# Designing a nanobody against Psb28

The target is the photosystem II reaction center Psb28 protein from Cyanidioschyzon merolae.

Target sequence: MASIQFIQGVDEDIIPTVRLTRSRDGQTGTAVFRFVQPKLLQQQGEITGMYMIDEEGEIVTREVQAKFVNGQPQIIEALYVMKNAQAWERFMRFMNRYAEAKGLSFQRS

Starting nanobody, numbered sequentially along the chain: QLQLVESGGGLVQAGGSLRLSCTASGSYLLMGWFRQGPGKEREFVAYINSLTGSTYYADSVKGRFTISRDNAKNTLYLQMNSLKSEDTAVYYCAAITIDDLLNPVWGKGTRVTVSS

Folding the sequences together gives this model.
């Protein structure tokens, strides 16, 4: 059930890479998502955010930018900043659910 | 890089029991057990959902194997009862990390031999 959407109601099927950084005291962190050639790059319309949706609700970041390779929009990057340990723990629960939902679990079909 | 260390394998007679352990050196999203028997492909054995505690088993081991975890020790366990010769395999711990959602990290494995 967990999903990532850039357009409301439309699941993003591309599995991102994620770079996670955590402060030494564990109170802050960042996650940088990179989506290579997502289909949404072929659509008209403005991307206003990245929505991480699961049974607990939505986590939203507005820090979303297209990146160009050889003059072509090839990558979407999203930055999510976690300002406290509660946000970090919530994000990790989402990532667990997302990995399961996308068939990244050990019960691969 | 995350390290996974399995232990607890050995030689056991059919009908016997063993308990496997897997200790992780760092953070992970998902962790579970796989095995590879002689001349066979690696196959799924068991997984426990860290958020819900729900357990999932391959049909071939249901009712005989029990997976559990100890979060304080960052350790995953597999209790194997009523062992059969078909359970002979190298057992691997595997983890999915946030750094690479598509490619698991694998342990070195621990050998289980079930003699008749």
């Amino acid at each position: 059930m967990a999903s990532i959407q850039f357009i409301q109601g439309v699941d993003e099927d591309i599995i991102p890479t994620v770079r996670l950084t955590r402060s030494r005291d564990g109170q802050t962190g960042t996650a940088v998502f990179r989506f290579v050639q997502p289909k949404l790059l072929q659509q008209q319309g403005e991307i206003t955010g990245m929505y991480m949706i699961d049974e607990e609700g939505e986590i939203v970041t507005r820090e979303v930018q297209a990146k160009f390779v050889n003059g072509q929009p090839q990558i979407i990057e999203a930055l999510y900043v976690m300002k406290n340990a509660q946000a970090w723990e919530r994000f990790m629960r989402f990532m667990n659910r997302y990995a399961e939902a996308k068939g990244l679990s050990f019960q691969r079909s | 890089q995350l390290q996974l260390v399995e232990s607890g394998g050995g030689l056991v007679q059919a009908g016997g029991s063993l308990r496997l352990s897997c200790t992780a050196s760092g953070s992970y999203l998902l962790m579970g057990w796989f095995r590879q028997g002689p001349g066979k492909e690696r196959e799924f054995v068991a997984y426990i959902n860290s958020l819900t505690g729900s357990t999932y088993y391959a049909d071939s081991v249901k009712g005989r194997f029990t997976i559990s975890r100890d979060n304080a020790k960052n350790t995953l366990y597999l209790q194997m009862n009523s062992l059969k010769s078909e359970d002979t395999a190298v057992y691997y711990c595997a983890a999915i990390t946030i750094d690479d959602l598509l490619n698991p990290v694998w342990g070195k494995g621990t050998r289980v031999t079930v003699s008749s």

All structures and binding outcomes here are computed predictions, not measurements.

## 1. Leu30Trp

What happens when the binder's Leu30 becomes a bulky tryptophan?

Result: The variant is predicted to bind far worse than the parent sequence, meaning the best design so far. Leucine rests against target Ala99, Ser105 and Phe106, whereas tryptophan meets Glu100, Leu104 and Phe106. Binder Tyr47 and Asn49 lose their hydrogen bonds to target Glu100, suggesting that the ring disturbs its neighbors.

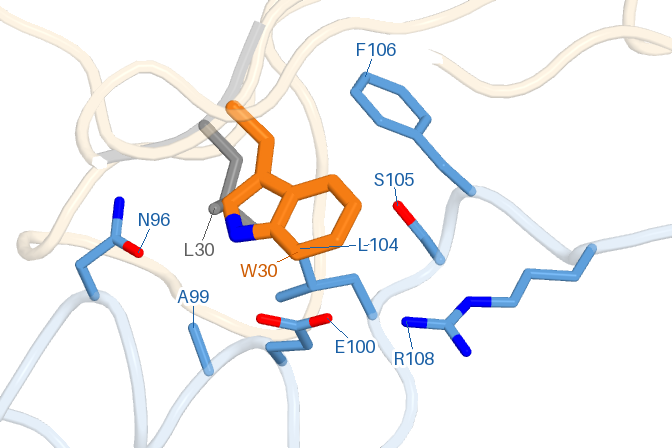
Leu30Trp, with the old side chain gray, the new one orange and target residues, including Glu100 and Phe106, blue. In every panel, a dashed line is a polar contact in that particular model; the text follows the consensus of the predictions, so the two can differ.

## 2. Pro104Ser

How does serine compare with the binder's Pro104?

Result: It is predicted to impair binding slightly. Proline has no consistent target contact, while serine hydrogen-bonds to target Ser105. Losses elsewhere, including the backbone hydrogen bond from binder Leu29 to target Asn96, may outweigh that gain.

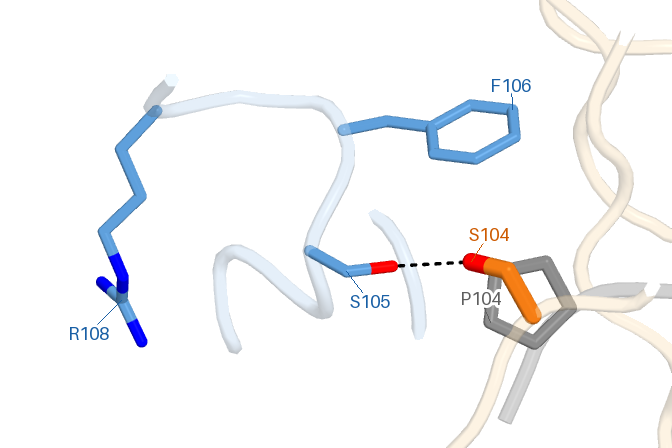
Pro104Ser beside target Ser105, Phe106 and Arg108.

## 3. Met31Val

Does shortening binder Met31 to valine matter?

Result: Predicted binding is about the same, so the parent sequence stays. Both side chains only graze target Phe106, which may explain the indifference despite some shuffling of other contacts.

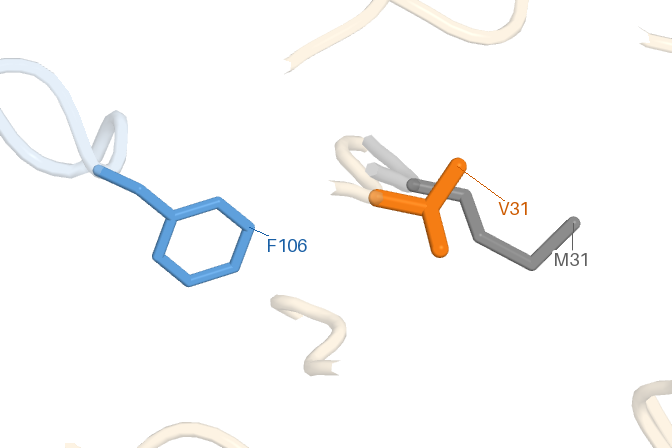
Met31Val near target Phe106.

## 4. Tyr47His

What follows when histidine replaces binder Tyr47?

Result: The variant is predicted to bind about equally well and is not adopted. Histidine gives up tyrosine's contact with target Phe106 but still touches and hydrogen-bonds to Glu100. Binder Tyr56 adds a bond to that glutamate, perhaps compensating.

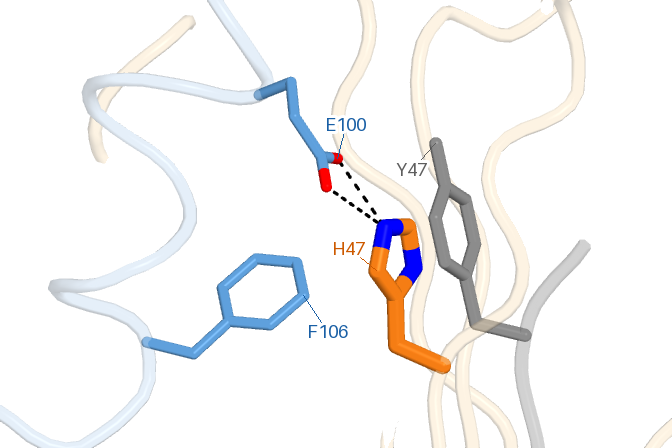
Tyr47His with target Glu100 and Phe106.

## 5. Leu101Trp

How does tryptophan fare in place of binder Leu101?

Result: This edit is predicted to impair binding greatly. Leucine sits among target Ile15, Met95, Tyr98 and Leu104, a largely hydrophobic patch. Tryptophan leaves Met95 and Leu104, reaches Ala99 and Lys102, and hydrogen-bonds to the backbone of Pro16. The new contacts apparently cannot replace leucine's fit.

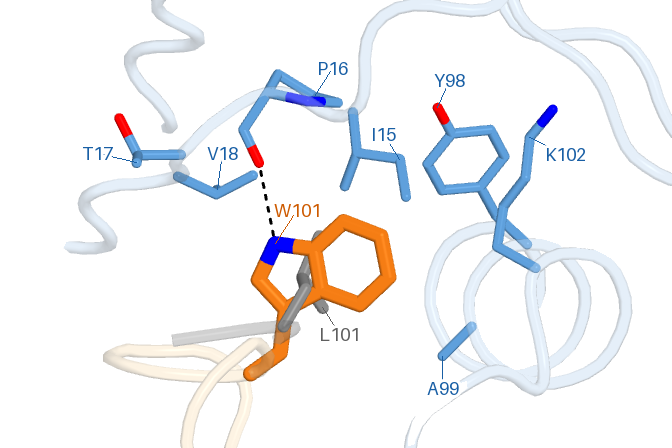
Leu101Trp among target Ile15, Pro16, Tyr98, Ala99 and Lys102.

## 6. Leu30Arg

What does a positive charge do at binder position 30?

Result: The arginine variant is predicted to bind much worse. Leucine lies against target Ala99, Ser105 and Phe106, but arginine cannot be placed reliably. Burying a charge there may be costly, though no dependable contacts confirm this.

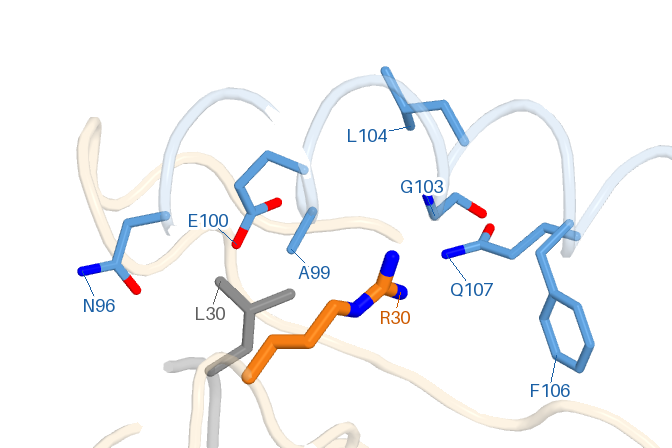
Leu30Arg with target Ala99, Glu100, Leu104 and Phe106.

## 7. Leu29Phe

What if binder Leu29 becomes aromatic phenylalanine?

Result: The edit is predicted to improve binding slightly and enters the parent sequence. Phenylalanine keeps leucine's contact with target Met95 and its backbone hydrogen bond to Asn96, while adding packing against Met92, Asn96 and Ala99. The broader ring probably covers this face of the helix more fully. Elsewhere, binder Asn49 gains a hydrogen bond to target Asn96, and binder Pro104 meets target Phe106.

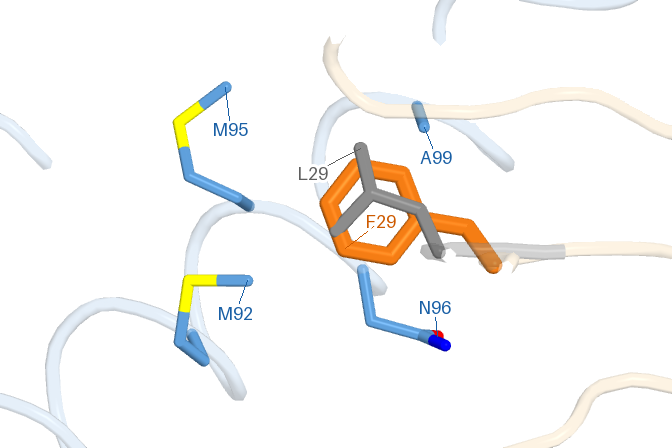
Leu29Phe against target Met92, Met95, Asn96 and Ala99.

## 8. Asn49Gln

Glutamine is one methylene longer than binder Asn49; how does it compare?

Result: It is predicted to impair binding severely. Asparagine hydrogen-bonds to both target Asn96 and Glu100, whereas the glutamine variant has no trustworthy modeled arrangement. Since the amide is retained, the bridge plausibly depends on side-chain length.

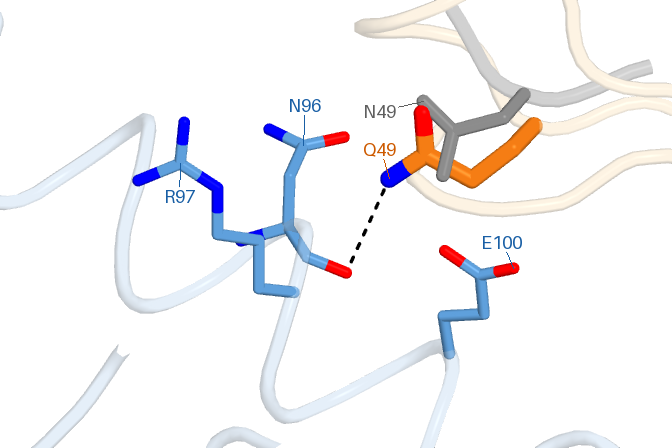
Asn49Gln near target Asn96, Arg97 and Glu100.

## 9. Ala94Trp

What comes of enlarging binder Ala94 to tryptophan?

Result: The variant is predicted to bind better and becomes the parent sequence. Both residues touch target Phe106, but the indole presumably offers that aromatic ring more surface. Binder Phe34 also gains contact with target Gln107.

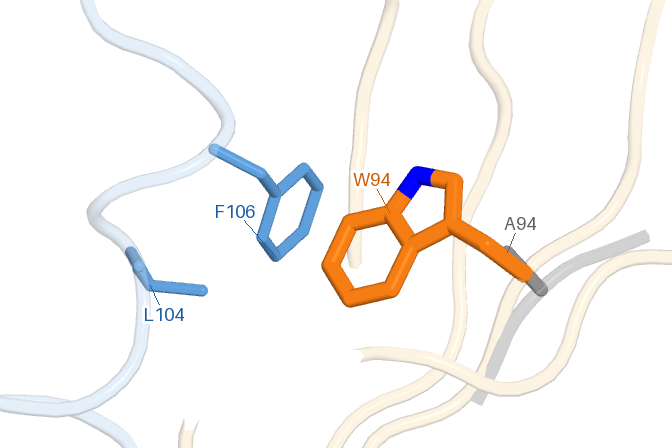
Ala94Trp beside target Leu104 and Phe106.

## 10. Pro104Ala

How does alanine serve in place of binder Pro104?

Result: Far worse binding is predicted. In this parent sequence proline leans on target Phe106, while the alanine variant's placement is uncertain. Proline's ring may help shape the binder's loop, which would also fit the milder setback with serine.

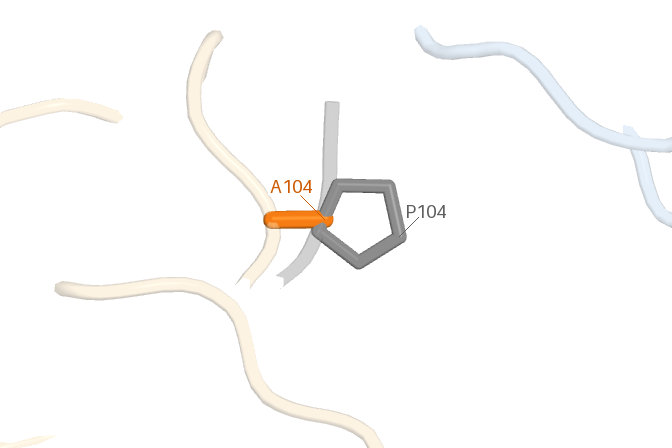
Pro104Ala, with the old binder overlaid on the new pose and no target residue near enough to draw.

## 11. Leu102Gly

What happens when glycine replaces binder Leu102?

Result: The edit is predicted to impair binding sharply. Leucine packs against Ile15 in a target loop, whereas glycine only brushes Ile15 and Phe106. Lost hydrophobic contact and a more flexible backbone could both contribute.

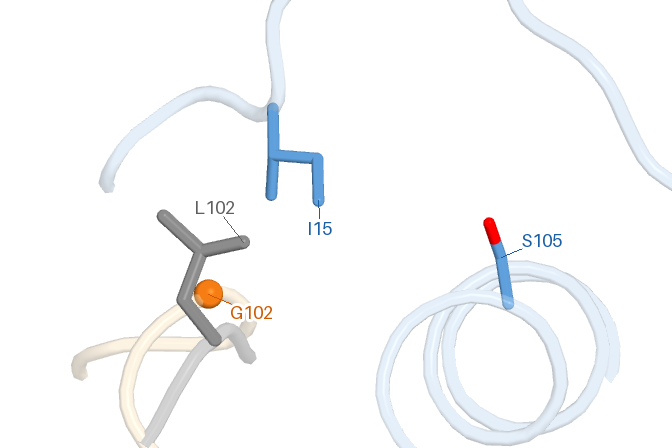
Leu102Gly near target Ile15 and Ser105.

## 12. Leu101Phe

How does phenylalanine compare with binder Leu101?

Result: This variant is predicted to bind much worse. The ring retains target Ile15, Met95 and Tyr98 and adds Ala99. However, binder Phe29, Leu30 and Phe34 lose contact with target Met92, Leu104 and Gln107, respectively. As with tryptophan, extra bulk here seems to unsettle the wider interface.

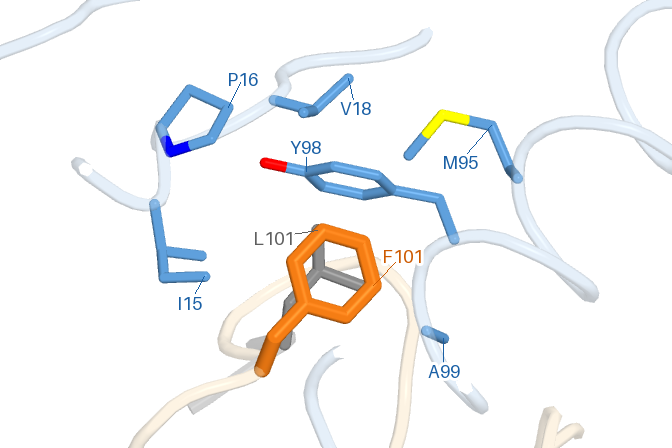
Leu101Phe among target Ile15, Met95, Tyr98 and Ala99.

## 13. Leu30Asn

What about asparagine, similar in size but polar, for binder Leu30?

Result: It is predicted to impair binding greatly. Leucine now touches target Glu100 and Leu104, and asparagine's contacts cannot be assigned with confidence. Together with tryptophan and arginine, this suggests a preference for a medium-sized nonpolar side chain.

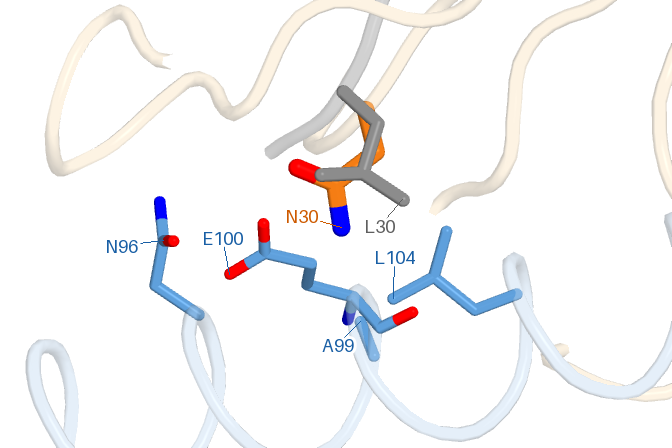
Leu30Asn with target Asn96, Ala99, Glu100 and Leu104.

## 14. Leu51Lys

What is the effect of lysine in place of binder Leu51?

Result: The variant is predicted to bind far worse. Leucine lies along target Arg93, Asn96 and Arg97. With lysine, the nanobody docks differently, and the new side chain hydrogen-bonds to target Gln65. Repulsion from the arginines is a likely cause.

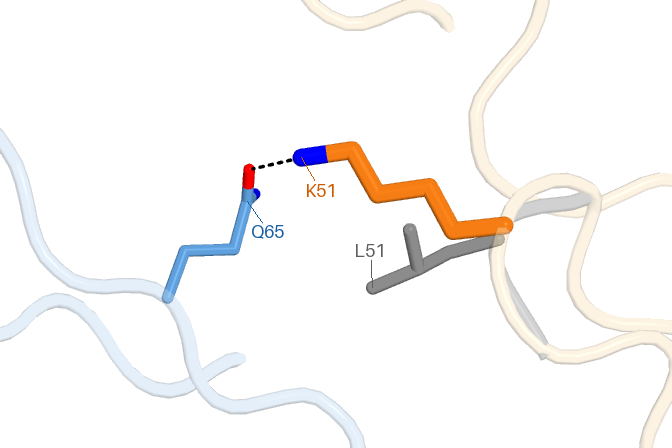
Leu51Lys near target Gln65, with the old binder overlaid on the new pose.

## 15. Leu102Val

What does trimming binder Leu102 to valine do?

Result: The edit is predicted to improve binding and joins the parent sequence. Both residues pack against target Ile15, so the contacts do not explain the gain. Unlike glycine, valine preserves that hydrophobic packing.

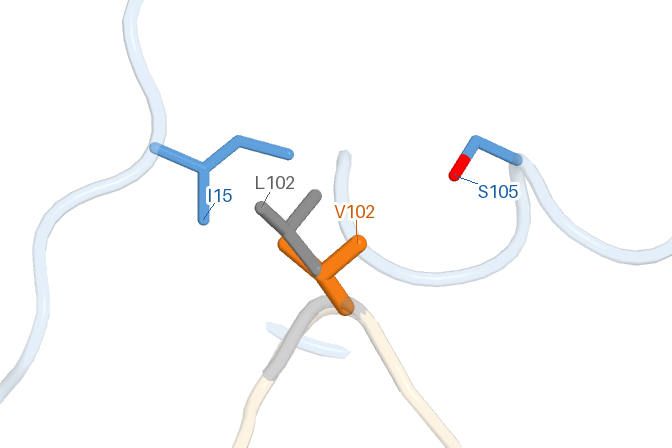
Leu102Val beside target Ile15 and Ser105.

## 16. Leu51Arg

How does arginine fare in place of binder Leu51?

Result: This variant is predicted to bind much worse. Leucine's packing against target Arg93, Asn96 and Arg97 gives way to an unreliable placement. As with lysine, positive charge probably suits this basic patch poorly.

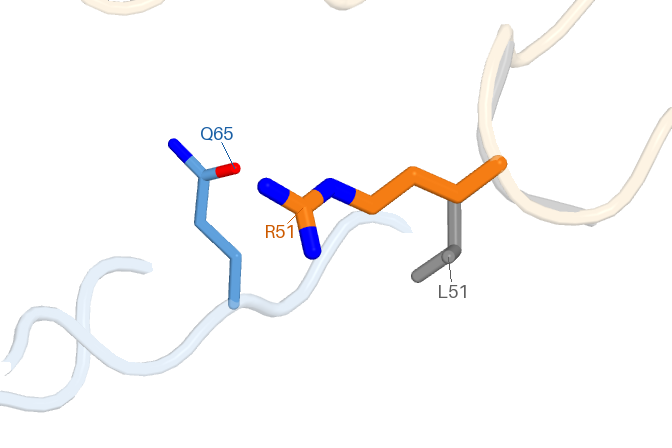
Leu51Arg near target Gln65, with the old binder superimposed on the new pose.

## What this target wants

The best design carries Leu29Phe+Ala94Trp+Leu102Val. It is predicted to bind far better than the starting nanobody, with a confidently modeled interface.

Final sequence: QLQLVESGGGLVQAGGSLRLSCTASGSYFLMGWFRQGPGKEREFVAYINSLTGSTYYADSVKGRFTISRDNAKNTLYLQMNSLKSEDTAVYYCWAITIDDLVNPVWGKGTRVTVSS

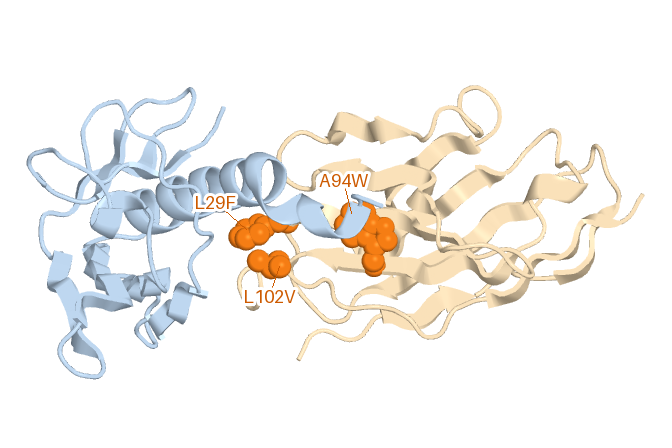
The final complex, with the target pale blue, the binder pale orange and the altered side chains as orange spheres.

Along the target's helical face, the predictions favor an aromatic ring at binder position 29 and leucines at 30 and 51. Binder Tyr47, Asn49 and Ser50 supply hydrogen bonds to the polar pair of target Asn96 and Glu100, with histidine tolerated at 47.

Around target Phe106, they favor a nonpolar cluster of binder Phe34, Trp94, Ile96, Pro104 and Trp106. Aliphatic side chains suit the patch around target Ile15 and Met95: binder Ile98 covers target Val18, Leu20 and Met95, while binder Leu101 and Val102 meet target Ile15.

The predictions disfavor aromatic bulk at binder positions 30 and 101, polar residues at 30, positive charge at 51, a longer amide at 49, glycine at 102 and loss of proline at 104.